Student: The target is the VHS domain of Aspergillus clavatus Hse1, a class E vacuolar protein-sorting machinery protein.

Target: ATDENLTSENWEYILDVCDKVAAEESGAKDAVAAMIKRLAHRNANVQLYTLELANALAQNCGPKIHRELASRSFTDALLRLANDRNTHQQVKSKILERMHDWTRMFSSNPDFGIMEQAYMKLKTQNPNLQ

Starting antibody Fv, numbered sequentially along each chain: VH: EVQLVQSGAEVKKPGASVKVSCKASGYTFTKYRIHWVRQAPGQGLEWIGYIRPGTGRATYARKFQGRVTMTADTSTSTVYMELSSLRSEDTAVYYCARSSYSNPFALTYWGQGTLVTVSS VL: DVQVTQSPSSLSASVGDRVTITCRSSQSTLQFFGIEFFSWYLHKPGKAPQLLIYEASKRASGVPDRFSGSGSGTDFTLTISSLQPEDFATYYCQQSSLFSWTFGQGTKVEIK

Predicted structure:
Amino acid sequence: ATDENLTSENWEYILDVCDKVAAEESGAKDAVAAMIKRLAHRNANVQLYTLELANALAQNCGPKIHRELASRSFTDALLRLANDRNTHQQVKSKILERMHDWTRMFSSNPDFGIMEQAYMKLKTQNPNLQ
Amino acid sequence: EVQLVQSGAEVKKPGASVKVSCKASGYTFTKYRIHWVRQAPGQGLEWIGYIRPGTGRATYARKFQGRVTMTADTSTSTVYMELSSLRSEDTAVYYCARSSYSNPFALTYWGQGTLVTVSS
Amino acid sequence: DVQVTQSPSSLSASVGDRVTITCRSSQSTLQFFGIEFFSWYLHKPGKAPQLLIYEASKRASGVPDRFSGSGSGTDFTLTISSLQPEDFATYYCQQSSLFSWTFGQGTKVEIK
Repeated sequence: ATDENLTSENWEYILDVCDKVAAEESGAKDAVAAMIKRLAHRNANVQLYTLELANALAQNCGPKIHRELASRSFTDALLRLANDRNTHQQVKSKILERMHDWTRMFSSNPDFGIMEQAYMKLKTQNPNLQ
Repeated sequence: EVQLVQSGAEVKKPGASVKVSCKASGYTFTKYRIHWVRQAPGQGLEWIGYIRPGTGRATYARKFQGRVTMTADTSTSTVYMELSSLRSEDTAVYYCARSSYSNPFALTYWGQGTLVTVSS
Repeated sequence: DVQVTQSPSSLSASVGDRVTITCRSSQSTLQFFGIEFFSWYLHKPGKAPQLLIYEASKRASGVPDRFSGSGSGTDFTLTISSLQPEDFATYYCQQSSLFSWTFGQGTKVEIK
């Protein structure tokens, strides 16, 4: 299966990640660290898939994953990718969309405010990005 | 063709356990989750949980946590659902079900159902 | 926990009627690449449930085109454009997440 397609293999991987997040003390941190590495992959489809994976985990895996997504390491990875001139426009647009969604999702928890700060920085650095 | 064939009807007393089987054929057993769904008389469908046969890991609905155990036997392509501490409210038809390849969140294939009756 | 409220609980209709059933979820449905993971099932006594609609609006194989689904987010609708004698059954919606499958309580469609 390709990284851009929804397949049973991709969803099985997502479920494995969520199981580790639920069962292990370091599971959320390890999952987000792996996603940061995949965002550095040169292939735009890998990057797009990783952003959608992060969103699926945010929607389904609860506060443990939210804390790791609302982290300096993850938000810096998003900003680096969005600001890289070699990054495909579709990836930049997806980053904007997901950071907007996560800012709204995390808005009730002041501990997760770094996502909003990163989102505003993204918009300032990329005023024409849509 | 995908088939899910369940074990026969069971009659149990309150406090007992029941173990229902679901034998799968027509596909690669370890690649798909098997869900269990029940319907009590006069009630709607109620999701119990699923098992991932390739890993043996199961996820249970909150209502059943602590009373349900799901297992899989890859050598016979069979999943089992065991419900313990039975109550009269557990009287229901129990179905196993599998998703399709293209959409893992829709239950496309269903077993024929197993009636479990809990009476004193 | 996700709660899914289905309405109406029952309805009476005649062959040829247009029937609309709605579901409202307490949480937004899982999306992945714009796909809504929301499904509809038909259930007749003595038979296993039958998948009608998946991904909010896609008909399962062999389902007649009089069945259609729509909606997004928290609000979803099943429409039967012209009710047929075989359509008298109970209908269930179902919302999915990665870890839970929540059914609505059902809508019994009865002959008038």

Tutor: Every structure and outcome here is a computed prediction, not a laboratory measurement.

Student: In the first trial, does the replacement heavy T55S make a weaker binder?

Tutor: Yes, it is predicted to be weaker. Heavy Thr55, in CDR-H2, has no steady target contact, yet with serine the antibody cannot be placed confidently. The contacts don't explain why. The starting design remains the template, our running best.

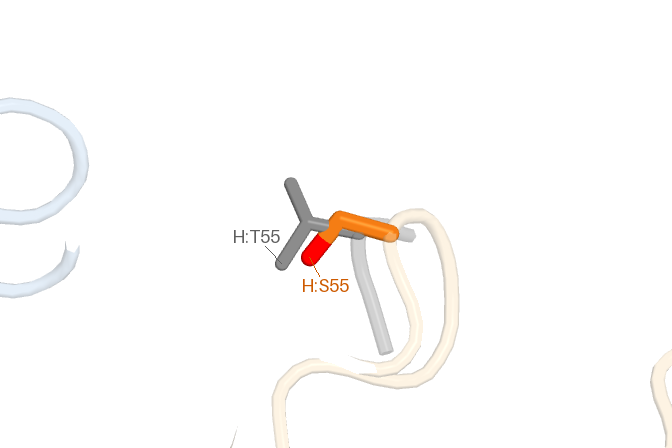
Heavy T55S, with the old side chain gray and the new orange; target residues, when close enough to appear, are blue. In every panel, a dashed line is a polar contact in that particular model; the description keeps to bonds found in a majority of the models.

Student: Is complex formation favoured or disfavoured by heavy Y32R, heavy T108S and light S100P?

Tutor: Disfavoured, in the prediction. None of the original residues steadily touches the target, but the binding arrangement becomes uncertain, perhaps through altered loop shapes.

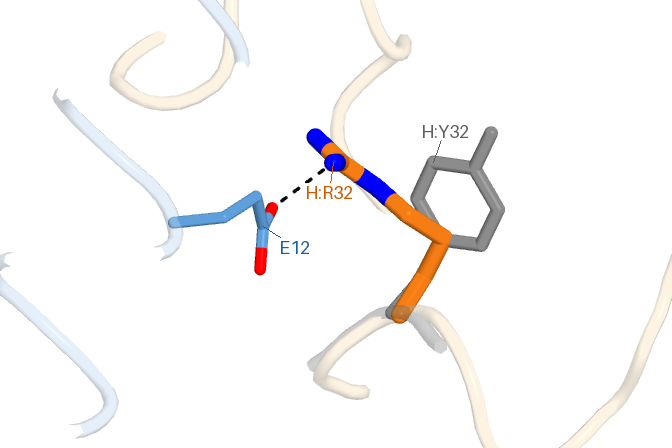
Heavy Y32R, with target Glu12.

Student: With heavy R52Y, light T29P and light F33L, would the complex be more or less stable?

Tutor: Slightly more stable, as modelled, so all three enter the template. Heavy position 52 gives up salt bridges to target Glu12, Asp16 and Asp19, but heavy Arg57 gains bridges to target Asp16 and Glu24, possibly compensating. In CDR-L1, light Pro29 makes no steady contact, while light Leu33 loses target Tyr49 but keeps the backbone hydrogen bond to target Glu52.

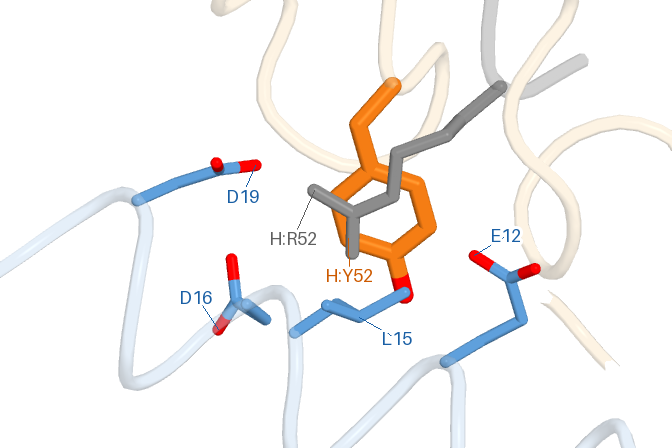
Heavy R52Y, with target Glu12, Leu15, Asp16 and Asp19.

Student: Tell me whether heavy Y101S with light F32R binds better or worse than the template.

Tutor: Far worse, by prediction, with no reliable placement. In the template, heavy Tyr101 in CDR-H3 contacts target Thr7 and Ser8, and light Phe32 nestles against target Trp11, Tyr49, Glu52 and Leu53. That largely hydrophobic patch probably suits arginine poorly, though either replacement could be responsible.

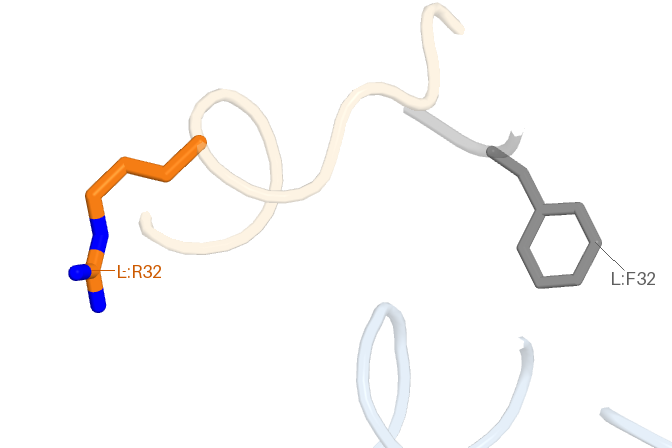
Light F32R, with the old binder laid onto the new pose.

Student: Is heavy K31D with light L33F harmful or helpful?

Tutor: Neither, apparently: predicted binding is about the same, and the template stays. Heavy position 31, in CDR-H1, loses only glancing contacts with target Glu9 and Glu12. Light Phe33 reaches more surface, including target Leu48 and Tyr49, but light Phe32 loses its own contact with that tyrosine.

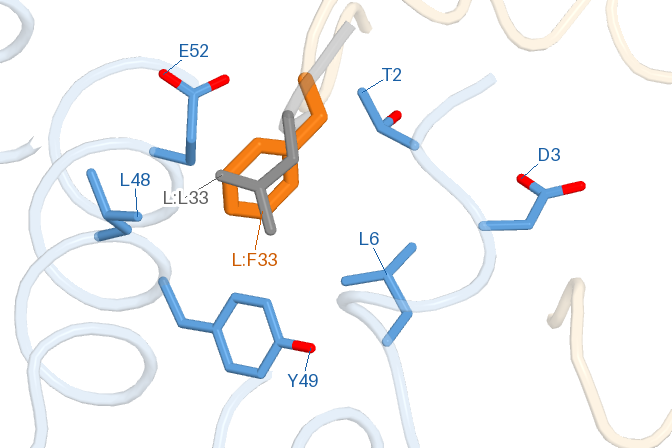
Light L33F, with target Thr2, Leu6, Leu48, Tyr49 and Glu52.

Student: I wonder whether heavy Y101L with heavy F105W makes a weaker binder.

Tutor: Not weaker; predicted to be far stronger, in fact, and both join the template. Heavy Leu101 lies against target Glu12 instead of Thr7 and Ser8, while heavy Trp105 keeps an aromatic contact with target Trp11. The antibody shifts: heavy Lys31 forms a salt bridge with target Glu12, and light Phe32 adds target Ile14 and Ala56. This reseating may explain the gain, but neither replacement can be credited alone.

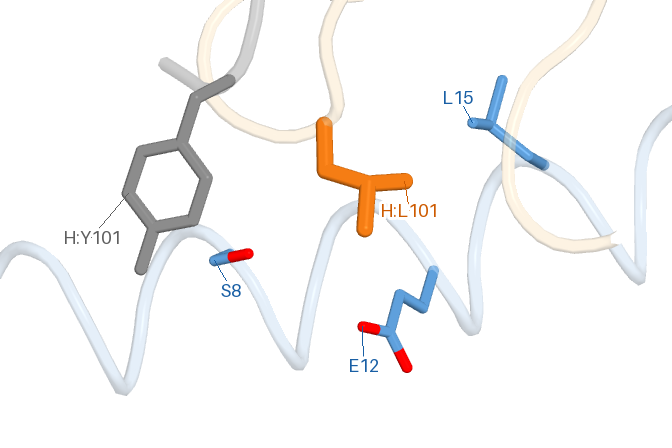
Heavy Y101L, with target Ser8, Glu12 and Leu15.

Student: Does heavy K31D alone now favour or disfavour complex formation?

Tutor: It is predicted to disfavour it. The salt bridge to target Glu12 gives way to two neighbouring negative charges. The earlier trial may have tolerated aspartate because that template had no such bridge to lose.

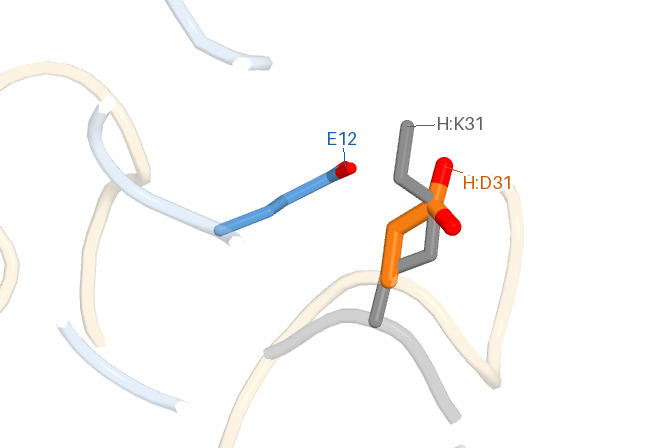
Heavy K31D, with target Glu12.

Student: If heavy Y52R went in, would the complex be more or less stable?

Tutor: Slightly more stable, as computed, so arginine returns to the template. Tyrosine only grazes target Asp19, whereas heavy Arg52 forms salt bridges with target Asp16 and Asp19. A positive charge seems to suit this acidic helix face.

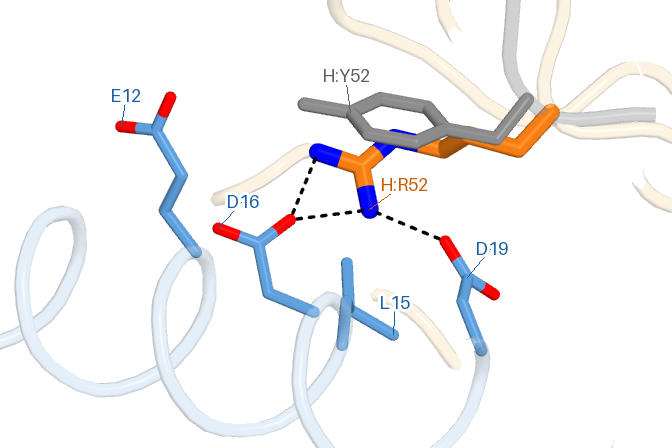
Heavy Y52R, with target Glu12, Leu15, Asp16 and Asp19.

Student: Do heavy L101Y, light L33F and light F38L leave binding better or worse?

Tutor: Neither; modelled binding looks about equal, so none is kept. Heavy Tyr101 trades packing against target Glu12 for packing and a hydrogen bond at target Ser8. Light Phe33 makes the same contacts as leucine, and light position 38 stays off the interface.

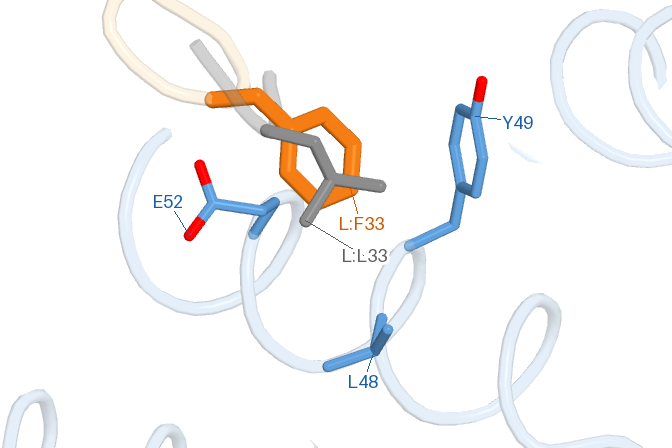
Light L33F, with target Leu48, Tyr49 and Glu52.

Student: Is heavy L101R with light F99E harmful or helpful?

Tutor: Very harmful, the prediction suggests, and no convincing complex emerges. Heavy Leu101 normally touches target Glu12, while light Phe99, in CDR-L3, covers target Cys18, Val21 and Leu57. Burying glutamate on that nonpolar patch is plausibly costly, though this trial doesn't isolate it.

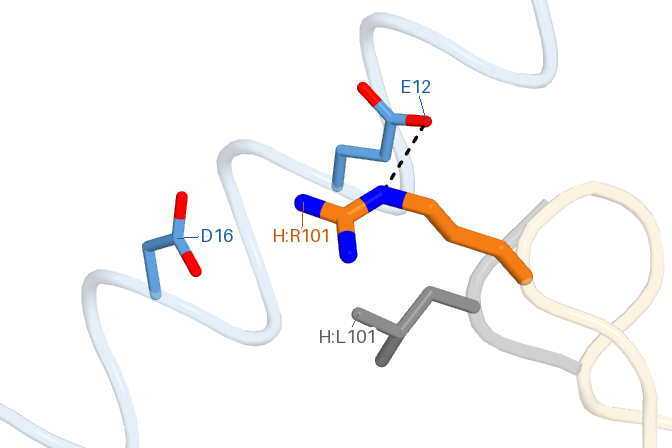
Heavy L101R, with target Glu12 and Asp16.

Student: Might heavy L101E with heavy W105F make a weaker binder?

Tutor: Yes, a far weaker one is predicted. Heavy Glu101 loses the packing against target Glu12 and merely brushes target Glu4 and Ser8, perhaps repelled by the acidic surface. Heavy Phe105 keeps target Trp11 but loses Leu15. Both could contribute.

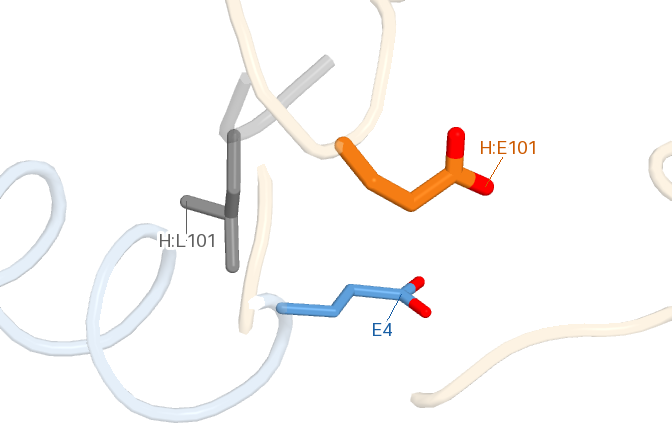
Heavy L101E, with target Glu4.

Student: Is complex formation favoured or disfavoured by heavy P104N with light F32Q?

Tutor: Strongly disfavoured, as modelled, leaving the placement uncertain. In the template, heavy Pro104 rests against target Trp11 and Leu15, and light Phe32 also touches that tryptophan. Polar amides are probably poor substitutes for these nonpolar rings.

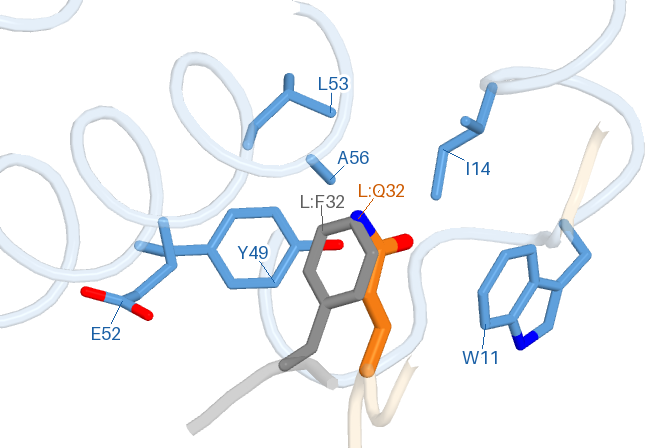
Light F32Q, with target Trp11, Ile14, Tyr49, Glu52, Leu53 and Ala56.

Student: Would heavy P104R with light Q31H make the complex more or less stable?

Tutor: Much less stable, by prediction, with no dependable arrangement. Light Gln31 only skims target Glu52, so I suspect the exchange of a compact, rigid proline for a long, charged side chain beside target Trp11 and Leu15. That remains an inference.

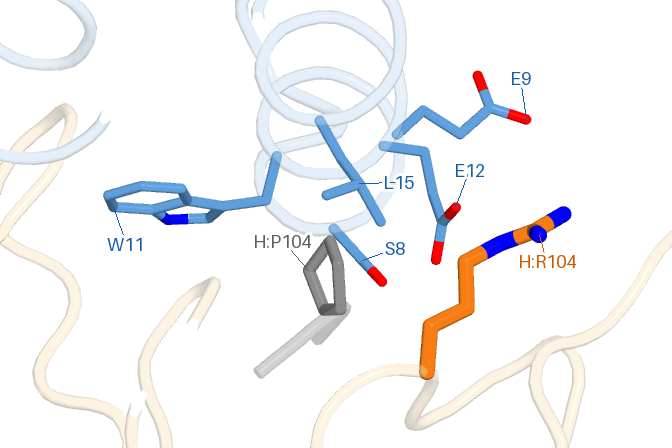
Heavy P104R, with target Ser8, Glu9, Trp11, Glu12 and Leu15.

Student: Tell me whether heavy L101H with light F32I binds better or worse.

Tutor: Worse, in the prediction. Heavy His101 contacts target Ser8 rather than Glu12. Light Ile32 retains target Trp11, Tyr49 and Glu52 but loses Ile14, Leu53 and Ala56. Size and shape may matter there alongside hydrophobicity, although the histidine could also contribute.

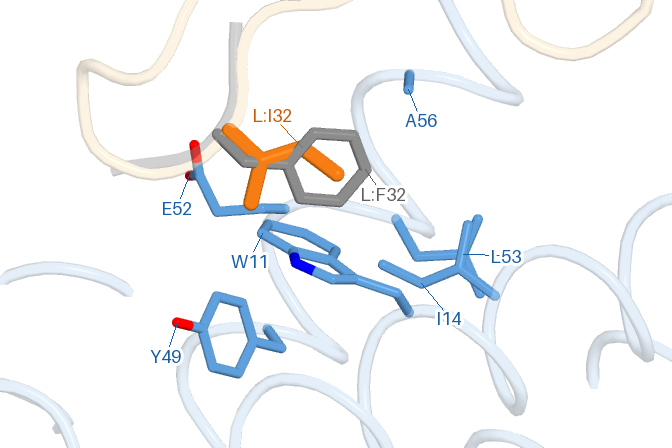
Light F32I, with target Trp11, Ile14, Tyr49, Glu52, Leu53 and Ala56.

Student: Are heavy W105V, light F37L and light F99V together harmful or helpful?

Tutor: Very harmful to predicted binding, and the antibody finds no clear seat. Three aromatic side chains go at once: heavy Trp105 and light Phe37 from target Trp11, and light Phe99 from target Cys18, Val21 and Leu57. Smaller ones probably leave gaps.

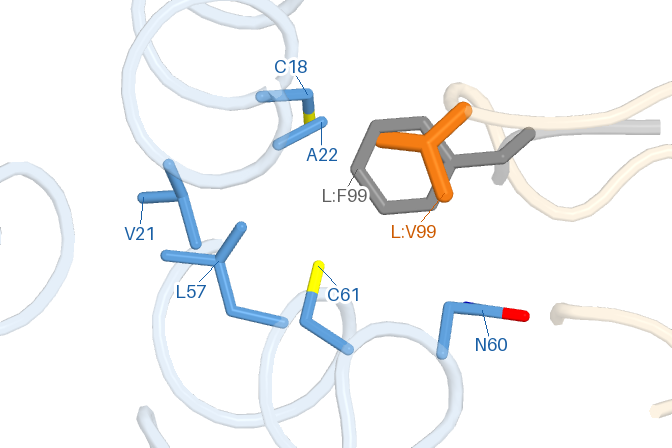
Light F99V, with target Cys18, Val21, Ala22, Leu57, Asn60 and Cys61.

Student: Could you tell me if heavy R52H, light S97L and light L98W make a weaker binder?

Tutor: Yes, far weaker, as computed. Heavy His52 lacks the salt bridges to target Asp16 and Asp19. Light Leu97, like serine, hardly reaches target Asn60. Light Trp98 gains target Ile14 and Leu53 but loses Leu57, while light Phe32 loses target Tyr49 and Leu53, possibly through crowding.

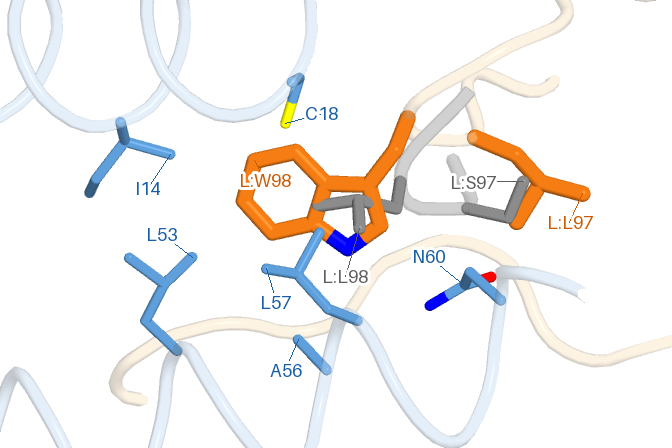
Light L98W and S97L, with target Ile14, Cys18, Leu53, Ala56, Leu57 and Asn60.

Student: Which design is best overall?

Tutor: The template carrying heavy Y101L and F105W and light T29P and F33L, with heavy Arg52 restored. It is predicted to bind far better than the start, with moderate confidence in its interface.

Its sequence: VH: EVQLVQSGAEVKKPGASVKVSCKASGYTFTKYRIHWVRQAPGQGLEWIGYIRPGTGRATYARKFQGRVTMTADTSTSTVYMELSSLRSEDTAVYYCARSSLSNPWALTYWGQGTLVTVSS VL: DVQVTQSPSSLSASVGDRVTITCRSSQSPLQFLGIEFFSWYLHKPGKAPQLLIYEASKRASGVPDRFSGSGSGTDFTLTISSLQPEDFATYYCQQSSLFSWTFGQGTKVEIK

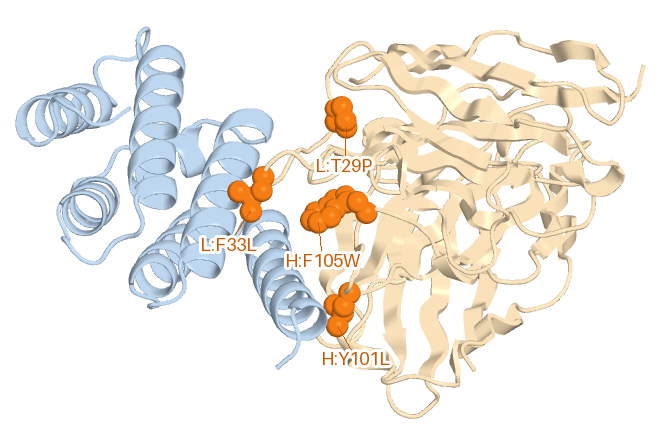
The final complex, target pale blue and binder pale orange, with side chains that differ from the start as orange spheres.

Student: What does this target want from a binder?

Tutor: The predictions favour a hydrophobic centre. Heavy Pro104, heavy Trp105, light Phe32 and light Phe37 surround target Trp11, while light Leu98 and Phe99 cover target Cys18 and Leu57. Alongside it they favour positive charges: heavy Lys31 for target Glu12, and heavy Arg33 and Arg52 for the patch formed by target Asp16 and Asp19. Leucine or tyrosine appears acceptable at heavy position 101, as does leucine or phenylalanine at light position 33.

They argue against acidic residues near target Glu12, and against making the central rings smaller, polar or charged. Most of those replacements come in combinations, so the overall pattern is firmer than the verdict on any one position.